Substitutions in a nanobody against an Allisonella PAS domain-containing protein

Target, a PAS domain-containing protein from Allisonella: MPAALVICEANYQGRILFANQDAEQLYGCKDTSSPWMGKRWVDMIAPEEIPRVLAAIKTYRNRHGTKDMNGEYPGPRRPISLHLIKADGSRRKVNTLGRIVYNQHYGKIMFVLMFES

Starting nanobody, numbered sequentially: QVQLVESGGGVVQAGGSLRLSCAASGSTSNIVMVAWYRQAPGNVRRLVAAIGIQLGRINYEDSVRGRFTISRDNAENTVSLQMNSLKPEDTAIYYCNVEQANVRRMGLASSWGQGTQVTVSS

This is the structural model for those sequences.
């Protein structure tokens, strides 16, 4: 069961580090150009939704920023609905699940699974 | 279940050069990053260099910066480590490491090669 995955740096200016093929399909990427690489995650969603998404991420980080007593990071945050800005400028509504983990090379990173509504 | 094959290790005089290669085969989807680690006798395995596959972001350990260069060849699915100005303290087993995104677990899974010995004689 394929799911669209994006990995980015876990901050509000976080750069997209990785996008799988399913994520590229959701954004409507074409062979000639992809707006993904080197961009910040905030650049790829409807700008009016950014404050709501940031508030939800801050709430998640404030409640789930540390490992539990078994050394495990918290599970994914509650789903957030948002609109992606596709390569052609049109919008696509998706549900997202995010999880922050630590990586020794990139530091704090966020996995984002996306599903169409 | 990616398979990693390192090559290019050997014995070299101080000041010399070696080029290591890491070829990935098998289940190579969702590779996020490739790295070289090294382990000297009696020490822990430490990062040498890392490169992000899509973004191309490169990190080096301070002691190798300016002497080592990590690069990739997407057509051949290989990552190389050019090691110049080698010193005896670079003597170690060098390991290729791949981190793949695991969608179900929402995390990274590491795979390791068998390692290749690099020996720098004075």
């Amino acid at each position: 069961m394929p799911a669209a995955l994006v990995i980015c740096e876990a901050n509000y200016q976080g750069r997209i580090l990785f996008a799988n093929q399913d994520a590229e399909q959701l954004y409507g990427c074409k062979d000639t150009s992809s707006p993904w690489m080197g961009k910040r995650w905030v650049d790829m969603i409807a700008p009016e939704e950014i404050p709501r998404v940031l508030a939800a991420i801050k709430t998640y980080r404030n409640r789930h920023g540390t490992k539990d007593m078994n050394g495990e990071y918290p599970g994914p945050r509650r789903p957030i609905s948002l609109h992606l800005i596709k390569a052609d400028g049109s919008r696509r509504k998706v549900n997202t699940l995010g999880r922050i983990v630590y990586n020794q090379h990139y530091g704090k990173i966020m996995f984002v699974l996306m599903f169409e509504s | 279940q990616v398979q990693l094959v390192e090559s290019g290790g050997g014995v070299v005089q101080a000041g010399g050069s070696l080029r290591l290669s890491c070829a990935a085969s098998g289940s190579t989807s969702n590779i996020v990053m490739v790295a070289w680690y090294r382990q000297a006798p009696g020490n822990v395995r430490r990062l040498v260099a890392a490169i992000g596959i899509q973004l191309g972001r490169i990190n080096y350990e301070d002691s190798v910066r300016g002497r080592f260069t990590i690069s990739r060849d997407n057509a051949e699915n290989t990552v190389s480590l050019q090691m110049n100005s080698l010193k005896p303290e670079d003597t170690a087993i060098y390991y290729c490491n791949v981190e793949q995104a695991n969608v179900r677990r929402m995390g990274l899974a590491s795979s390791w090669g068998q390692g290749t010995q690099v020996t720098v004689s004075s």

All structures and outcomes below were computed, and none was verified by measurement.

Round 1. Judged against the starting design, the first template, Gly52Arg + Arg105Lys conferred greatly diminished predicted binding. Binder Gly52, in CDR2, had grazed target Tyr106, and Arg105, in CDR3, had made a backbone hydrogen bond to target Arg99. Lysine keeps that backbone and charge, making the long, charged Arg52 the likelier culprit, but the variant could not be placed reliably.

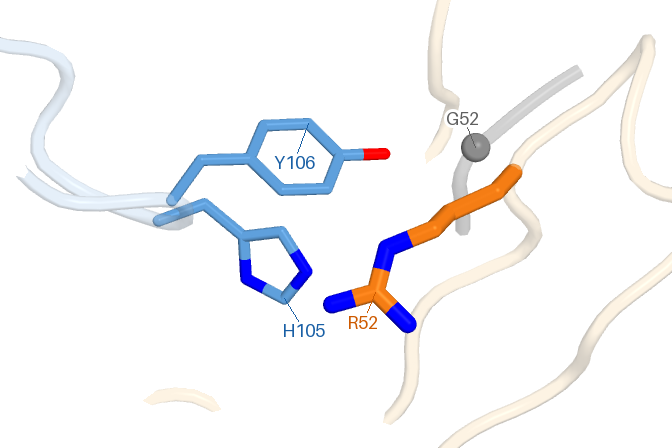
Gly52Arg near target His105 and Tyr106, with the old side chain gray, the new one orange and target residues blue. In every panel, a dashed line is a polar contact in that particular model; the text counts only contacts that most of the models share.

Round 2. Asn30Gln + Ala35Asn + Ala101Leu + Leu108Ala sent predicted affinity sharply down. No dependable complex emerged. Binder Ala101 had lightly touched target Leu5, Ile7, Phe18 and Phe111, where leucine may not have fitted. Shortening Leu108 also removed a side chain that had rested against target Asn103 and Phe111.

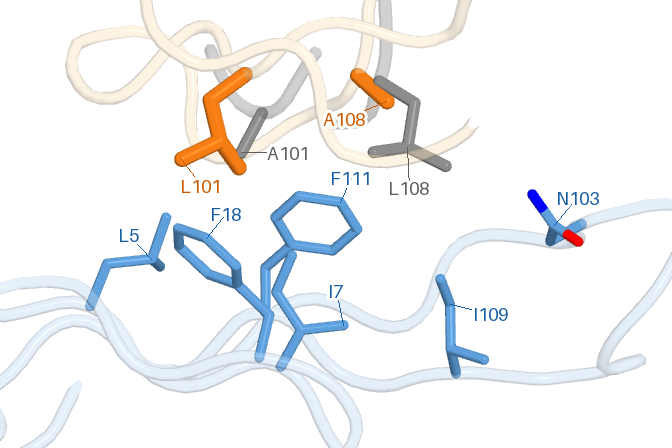
Ala101Leu and Leu108Ala among target Leu5, Ile7, Phe18, Asn103 and Phe111.

Round 3. The Gln54Lys + Arg57His + Ala101Phe + Met106Trp variant's predicted affinity decreased greatly, and its position was uncertain. Binder Met106 had lain against target Pro76, Gly98, Arg99, Phe111 and Leu113, a surface that flexible methionine may follow better than rigid tryptophan. Binder Arg57's salt bridge to target Glu9 was also at stake.

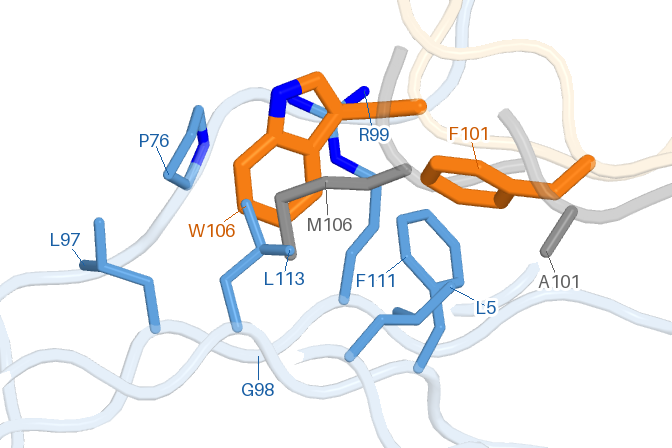
Met106Trp and Ala101Phe with target Leu5, Arg99, Phe111 and Leu113.

Round 4. Gly52Tyr + Arg57Tyr + Asn59Gly + Leu108Asn strongly destabilized the modelled complex, leaving no trustworthy geometry. Tyrosine could not reproduce binder Arg57's salt bridge, and polar asparagine seemed a poor replacement for Leu108 beside target Phe111. No single cause could be isolated.

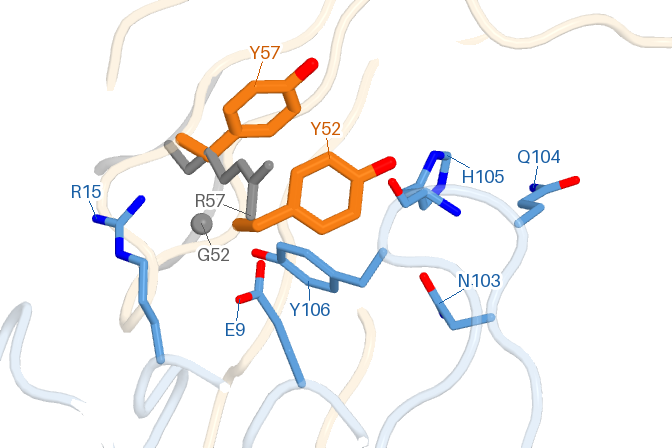
Arg57Tyr and Gly52Tyr, overlaid on the template's pose, near target Glu9, Arg15 and Tyr106.

Round 5. With Ile31Ala + Gln54Tyr, predicted binding stayed about where it was. Binder position 31 only brushed target Phe18 either way. Gln54 had contacted target Phe18 and Met37 and hydrogen-bonded to the Ala19 backbone; tyrosine instead lay against Leu17, Phe18, Ala19 and Trp36. Broader packing perhaps offset the lost bond. The starting design remained the template.

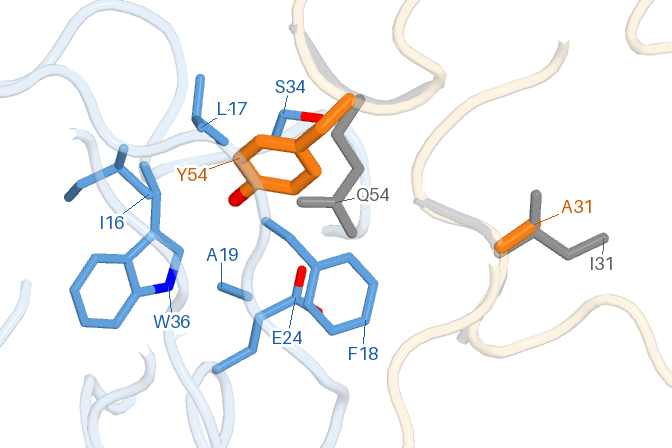
Gln54Tyr and Ile31Ala beside target Leu17, Phe18, Ala19 and Trp36.

Round 6. The binder received Gly52Leu + Ser110Glu, and the predicted outcome was an improvement. Leu52 settled against target Tyr106, which glycine had hardly reached, while Glu110 made only a faint contact with target Gln104. Binder Gln54 gained target Trp36, and Ala50 lost target His105. Covering an aromatic ring with leucine was the more plausible benefit. This variant became the template.

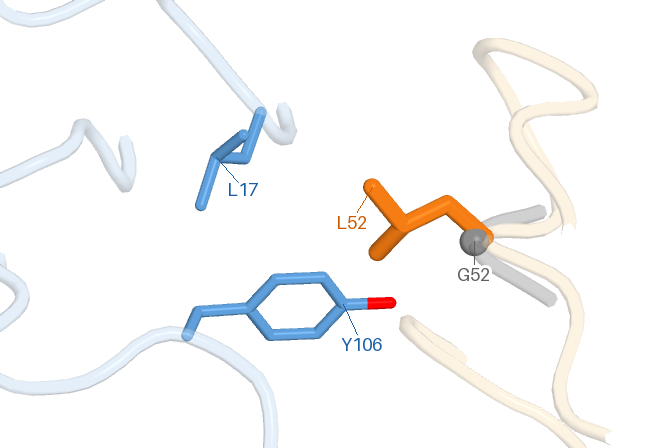
Gly52Leu beside target Leu17 and Tyr106.

Round 7. Against the new template, Ile31Asp + Leu52Lys + Leu55Tyr + Gly107Met conferred diminished predicted binding. The nanobody sat differently. Lys52 exchanged target Tyr106 for a salt bridge to Glu24 and a hydrogen bond to the Ala19 backbone, while binder position 55 left target Leu17 and Met37 for Gln21. The new polar bonds apparently did not repay the lost hydrophobic contacts.

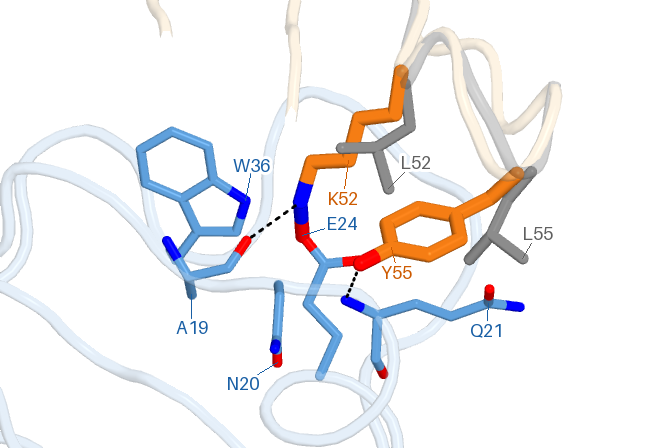
Leu55Tyr and Leu52Lys near target Ala19, Gln21 and Glu24, with the old binder overlaid on the new pose.

Round 8. For Gln54Ile + Gly107Pro, predicted affinity fell steeply, and no binding mode was convincing. Isoleucine could not supply binder Gln54's hydrogen bond to target Ala19, although Tyr54 had managed without it. Isoleucine's branched shape, or proline's restriction of the CDR3 backbone near target Phe111, might have mattered more.

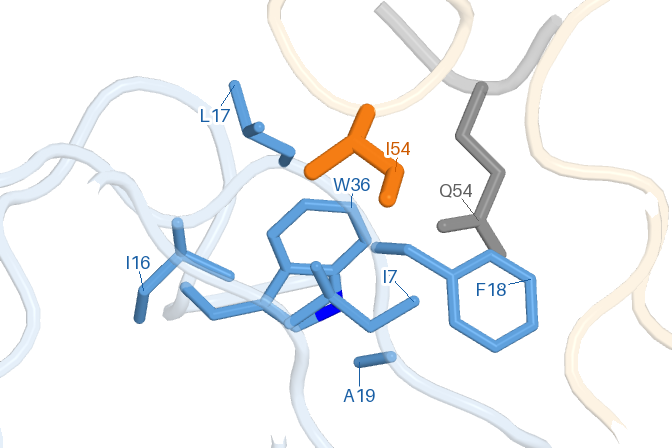
Gln54Ile, overlaid on the template's pose, near target Phe18, Ala19 and Trp36.

Round 9. The Ile31Gly + Leu55Ser + Arg57Ile + Val103Trp variant's predicted affinity decreased greatly, with no reliable placement. Serine removed binder Leu55's hydrophobic cover of target Leu17 and Met37, and isoleucine could not pair with target Glu9. Tryptophan may also have been too large where binder Val103 had met target Leu5.

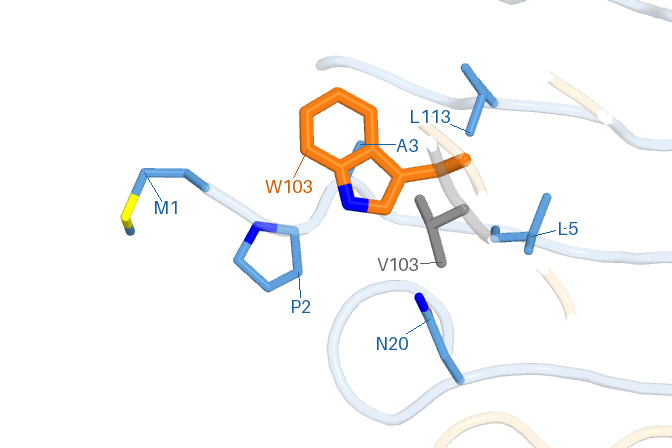
Val103Trp near target Pro2, Ala3, Leu5 and Leu113.

Round 10. Gln54Trp + Glu99Tyr + Met106Trp + Gly107Ile severely destabilized the predicted complex, whose arrangement became uncertain. Binder Glu99 had hydrogen-bonded to target Asn103, and tryptophan again replaced Met106 beside target Phe111 and Leu113. So much added bulk probably fitted poorly, though the individual effects were inseparable.

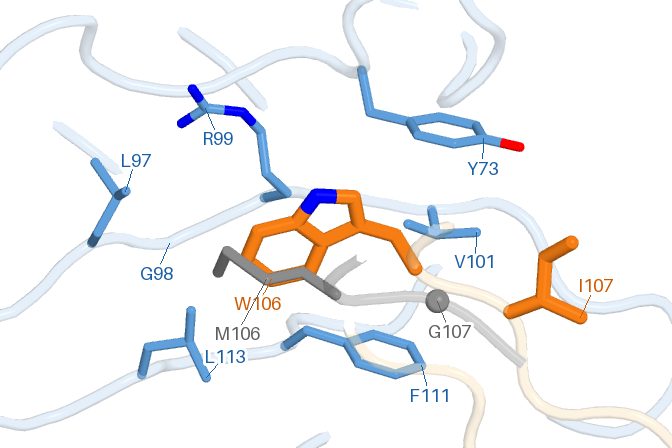
Met106Trp and Gly107Ile near target Arg99, Phe111 and Leu113.

Round 11. With Ile31Asp + Ala101Leu, predicted binding got much worse, and the nanobody found no well-supported position. Asp31 had lain against target Phe18 in round 7, albeit in another pose, whereas every enlargement of binder Ala101 had accompanied a steep decline. This suggested little spare room between target Leu5, Ile7, Phe18 and Phe111.

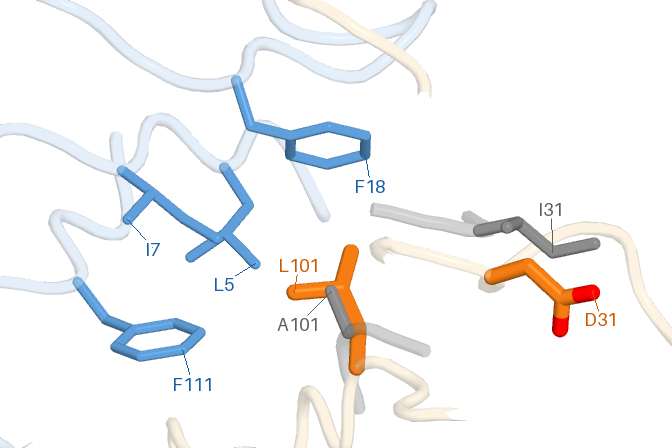
Ala101Leu and Ile31Asp beside target Leu5, Ile7, Phe18 and Phe111.

Round 12. The substitutions Val32Phe + Met33Arg + Arg57Glu + Val103Ile produced an improvement in predicted binding. In CDR1, valine had reached only target Phe18, but Phe32 also met Ile7, Leu17 and Tyr106, plausibly filling a hydrophobic patch. Arg33 added a hydrogen bond to target His105. Reversing the charge at binder position 57 traded a salt bridge with target Glu9 for one with Arg15, and Ile103 stayed against target Leu5. Binder Leu52 gained target Leu17, while framework Leu47 lost target His105. The credit belonged to the group, which was carried into the template.

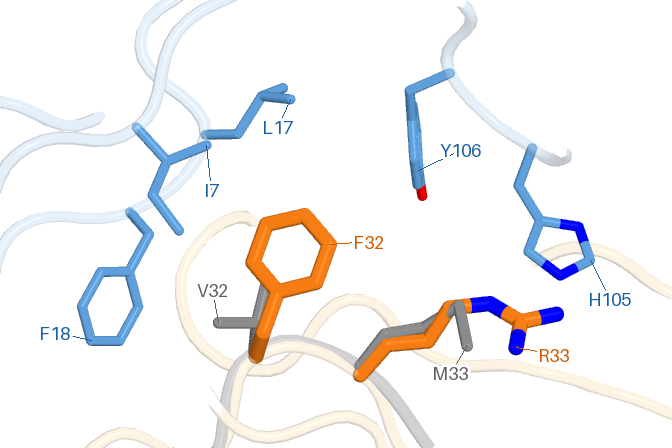
Val32Phe and Met33Arg with target Ile7, Leu17, Phe18, His105 and Tyr106.

Round 13. Compared with that template, Asn30Phe + Phe32Met + Ile103His + Met106Leu conferred greatly diminished predicted binding. Met32 lost target Leu17 and Phe18, and Leu106 lost target Gly98. Binder Leu52 also left target Leu17, and Gln54 lost its bond to target Ala19. These losses seemingly outweighed additions such as Phe30 touching target Asn20 and His103 reaching target Pro2.

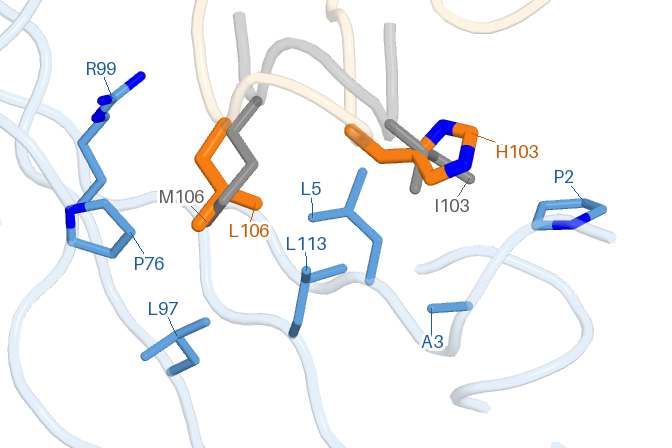
Met106Leu and Ile103His near target Pro2, Leu5, Arg99 and Leu113.

Round 14. Gly107Glu + Ala109Ile sent predicted affinity up. Binder Glu107 merely skimmed target Arg99 and Phe111, and position 109 had no persistent target contact before or after. The contacts did not explain the gain; attraction to the arginine or a steadier CDR3 remained conjectures. Both substitutions entered the template.

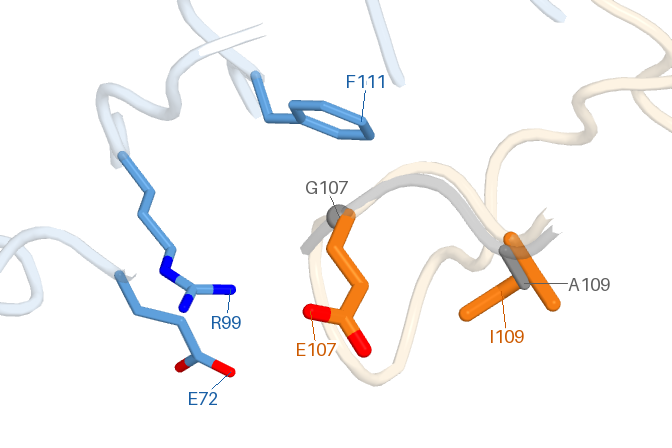
Gly107Glu and Ala109Ile with target Glu72, Arg99 and Phe111.

Round 15. The Ile103Tyr + Met106Ile variant's predicted affinity decreased. Tyr103 reached target Pro2 and Ala3 and hydrogen-bonded to the Met1 backbone. Ile106 made a backbone hydrogen bond to target Arg99 but lost Gly98 and Leu113, perhaps for want of methionine's reach. Binder Gln54 and Leu55 also lost target Trp36, and Leu55 lost Leu17.

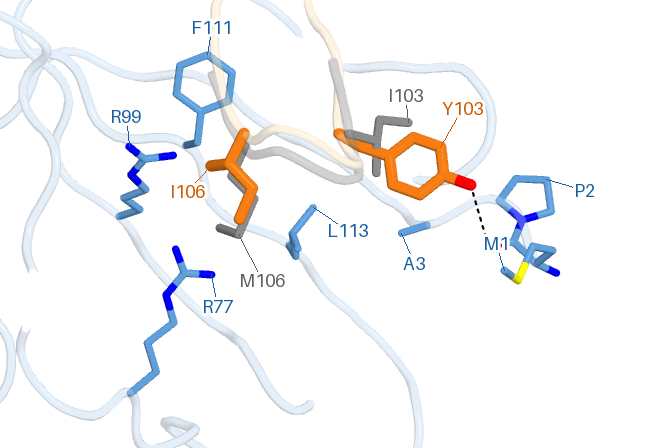
Met106Ile and Ile103Tyr near target Met1, Pro2, Arg99, Phe111 and Leu113.

Round 16. Phe32Leu + Arg33Leu + Leu55Phe + Leu108Phe greatly destabilized the modelled complex, and no credible arrangement remained. The binder gave up Phe32's ring and Arg33's hydrogen bond to target His105. Phenylalanines may also have crowded the places where its leucines had met target Leu17, Trp36, Met37 and Phe111.

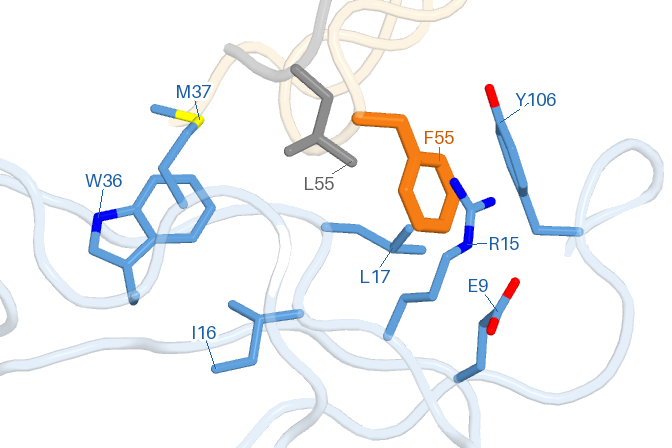
Leu55Phe, overlaid on the template's pose, near target Leu17, Trp36 and Met37.

The best design was the template from round 14, combining the substitutions of rounds 6, 12 and 14. Its interface was modelled with confidence, and its predicted binding far exceeded that of the start.

Final sequence: QVQLVESGGGVVQAGGSLRLSCAASGSTSNIFRVAWYRQAPGNVRRLVAAILIQLGEINYEDSVRGRFTISRDNAENTVSLQMNSLKPEDTAIYYCNVEQANIRRMELIESWGQGTQVTVSS

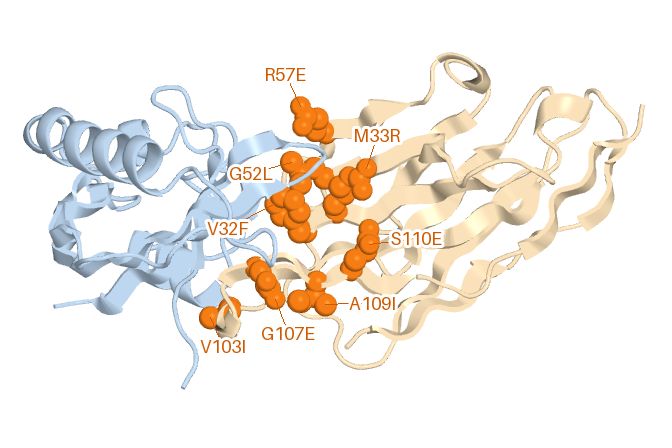
The final complex, with the target pale blue, the binder pale orange and side chains differing from the start as orange spheres.

The predictions favored hydrophobic cover of target Ile7, Leu17, Phe18, Trp36, Met37 and Tyr106, supplied by an aromatic ring at binder position 32 and leucines at 52 and 55. In CDR3, they favored a small Ala101 by target Phe18, an aliphatic residue at 103 against Leu5, flexible Met106 across Gly98, Arg99, Phe111 and Leu113, and Leu108 against Phe111. The favored polar pairs were binder Arg33 with target His105, Glu57 with Arg15, Glu99 with Asn103, and Gln54 with the Ala19 backbone, although tyrosine was tolerated at 54. Glu107, Ile109 and Glu110 were retained without a clear contact role.

Since substitutions always came in groups, the warnings were inferences too. The predictions argued against enlarging binder position 101, placing a positive charge or tyrosine at 52, putting rings at 103, and replacing Phe32, Leu55, Met106 or Leu108. They did not favor new peripheral contacts gained at the expense of the central hydrophobic ones.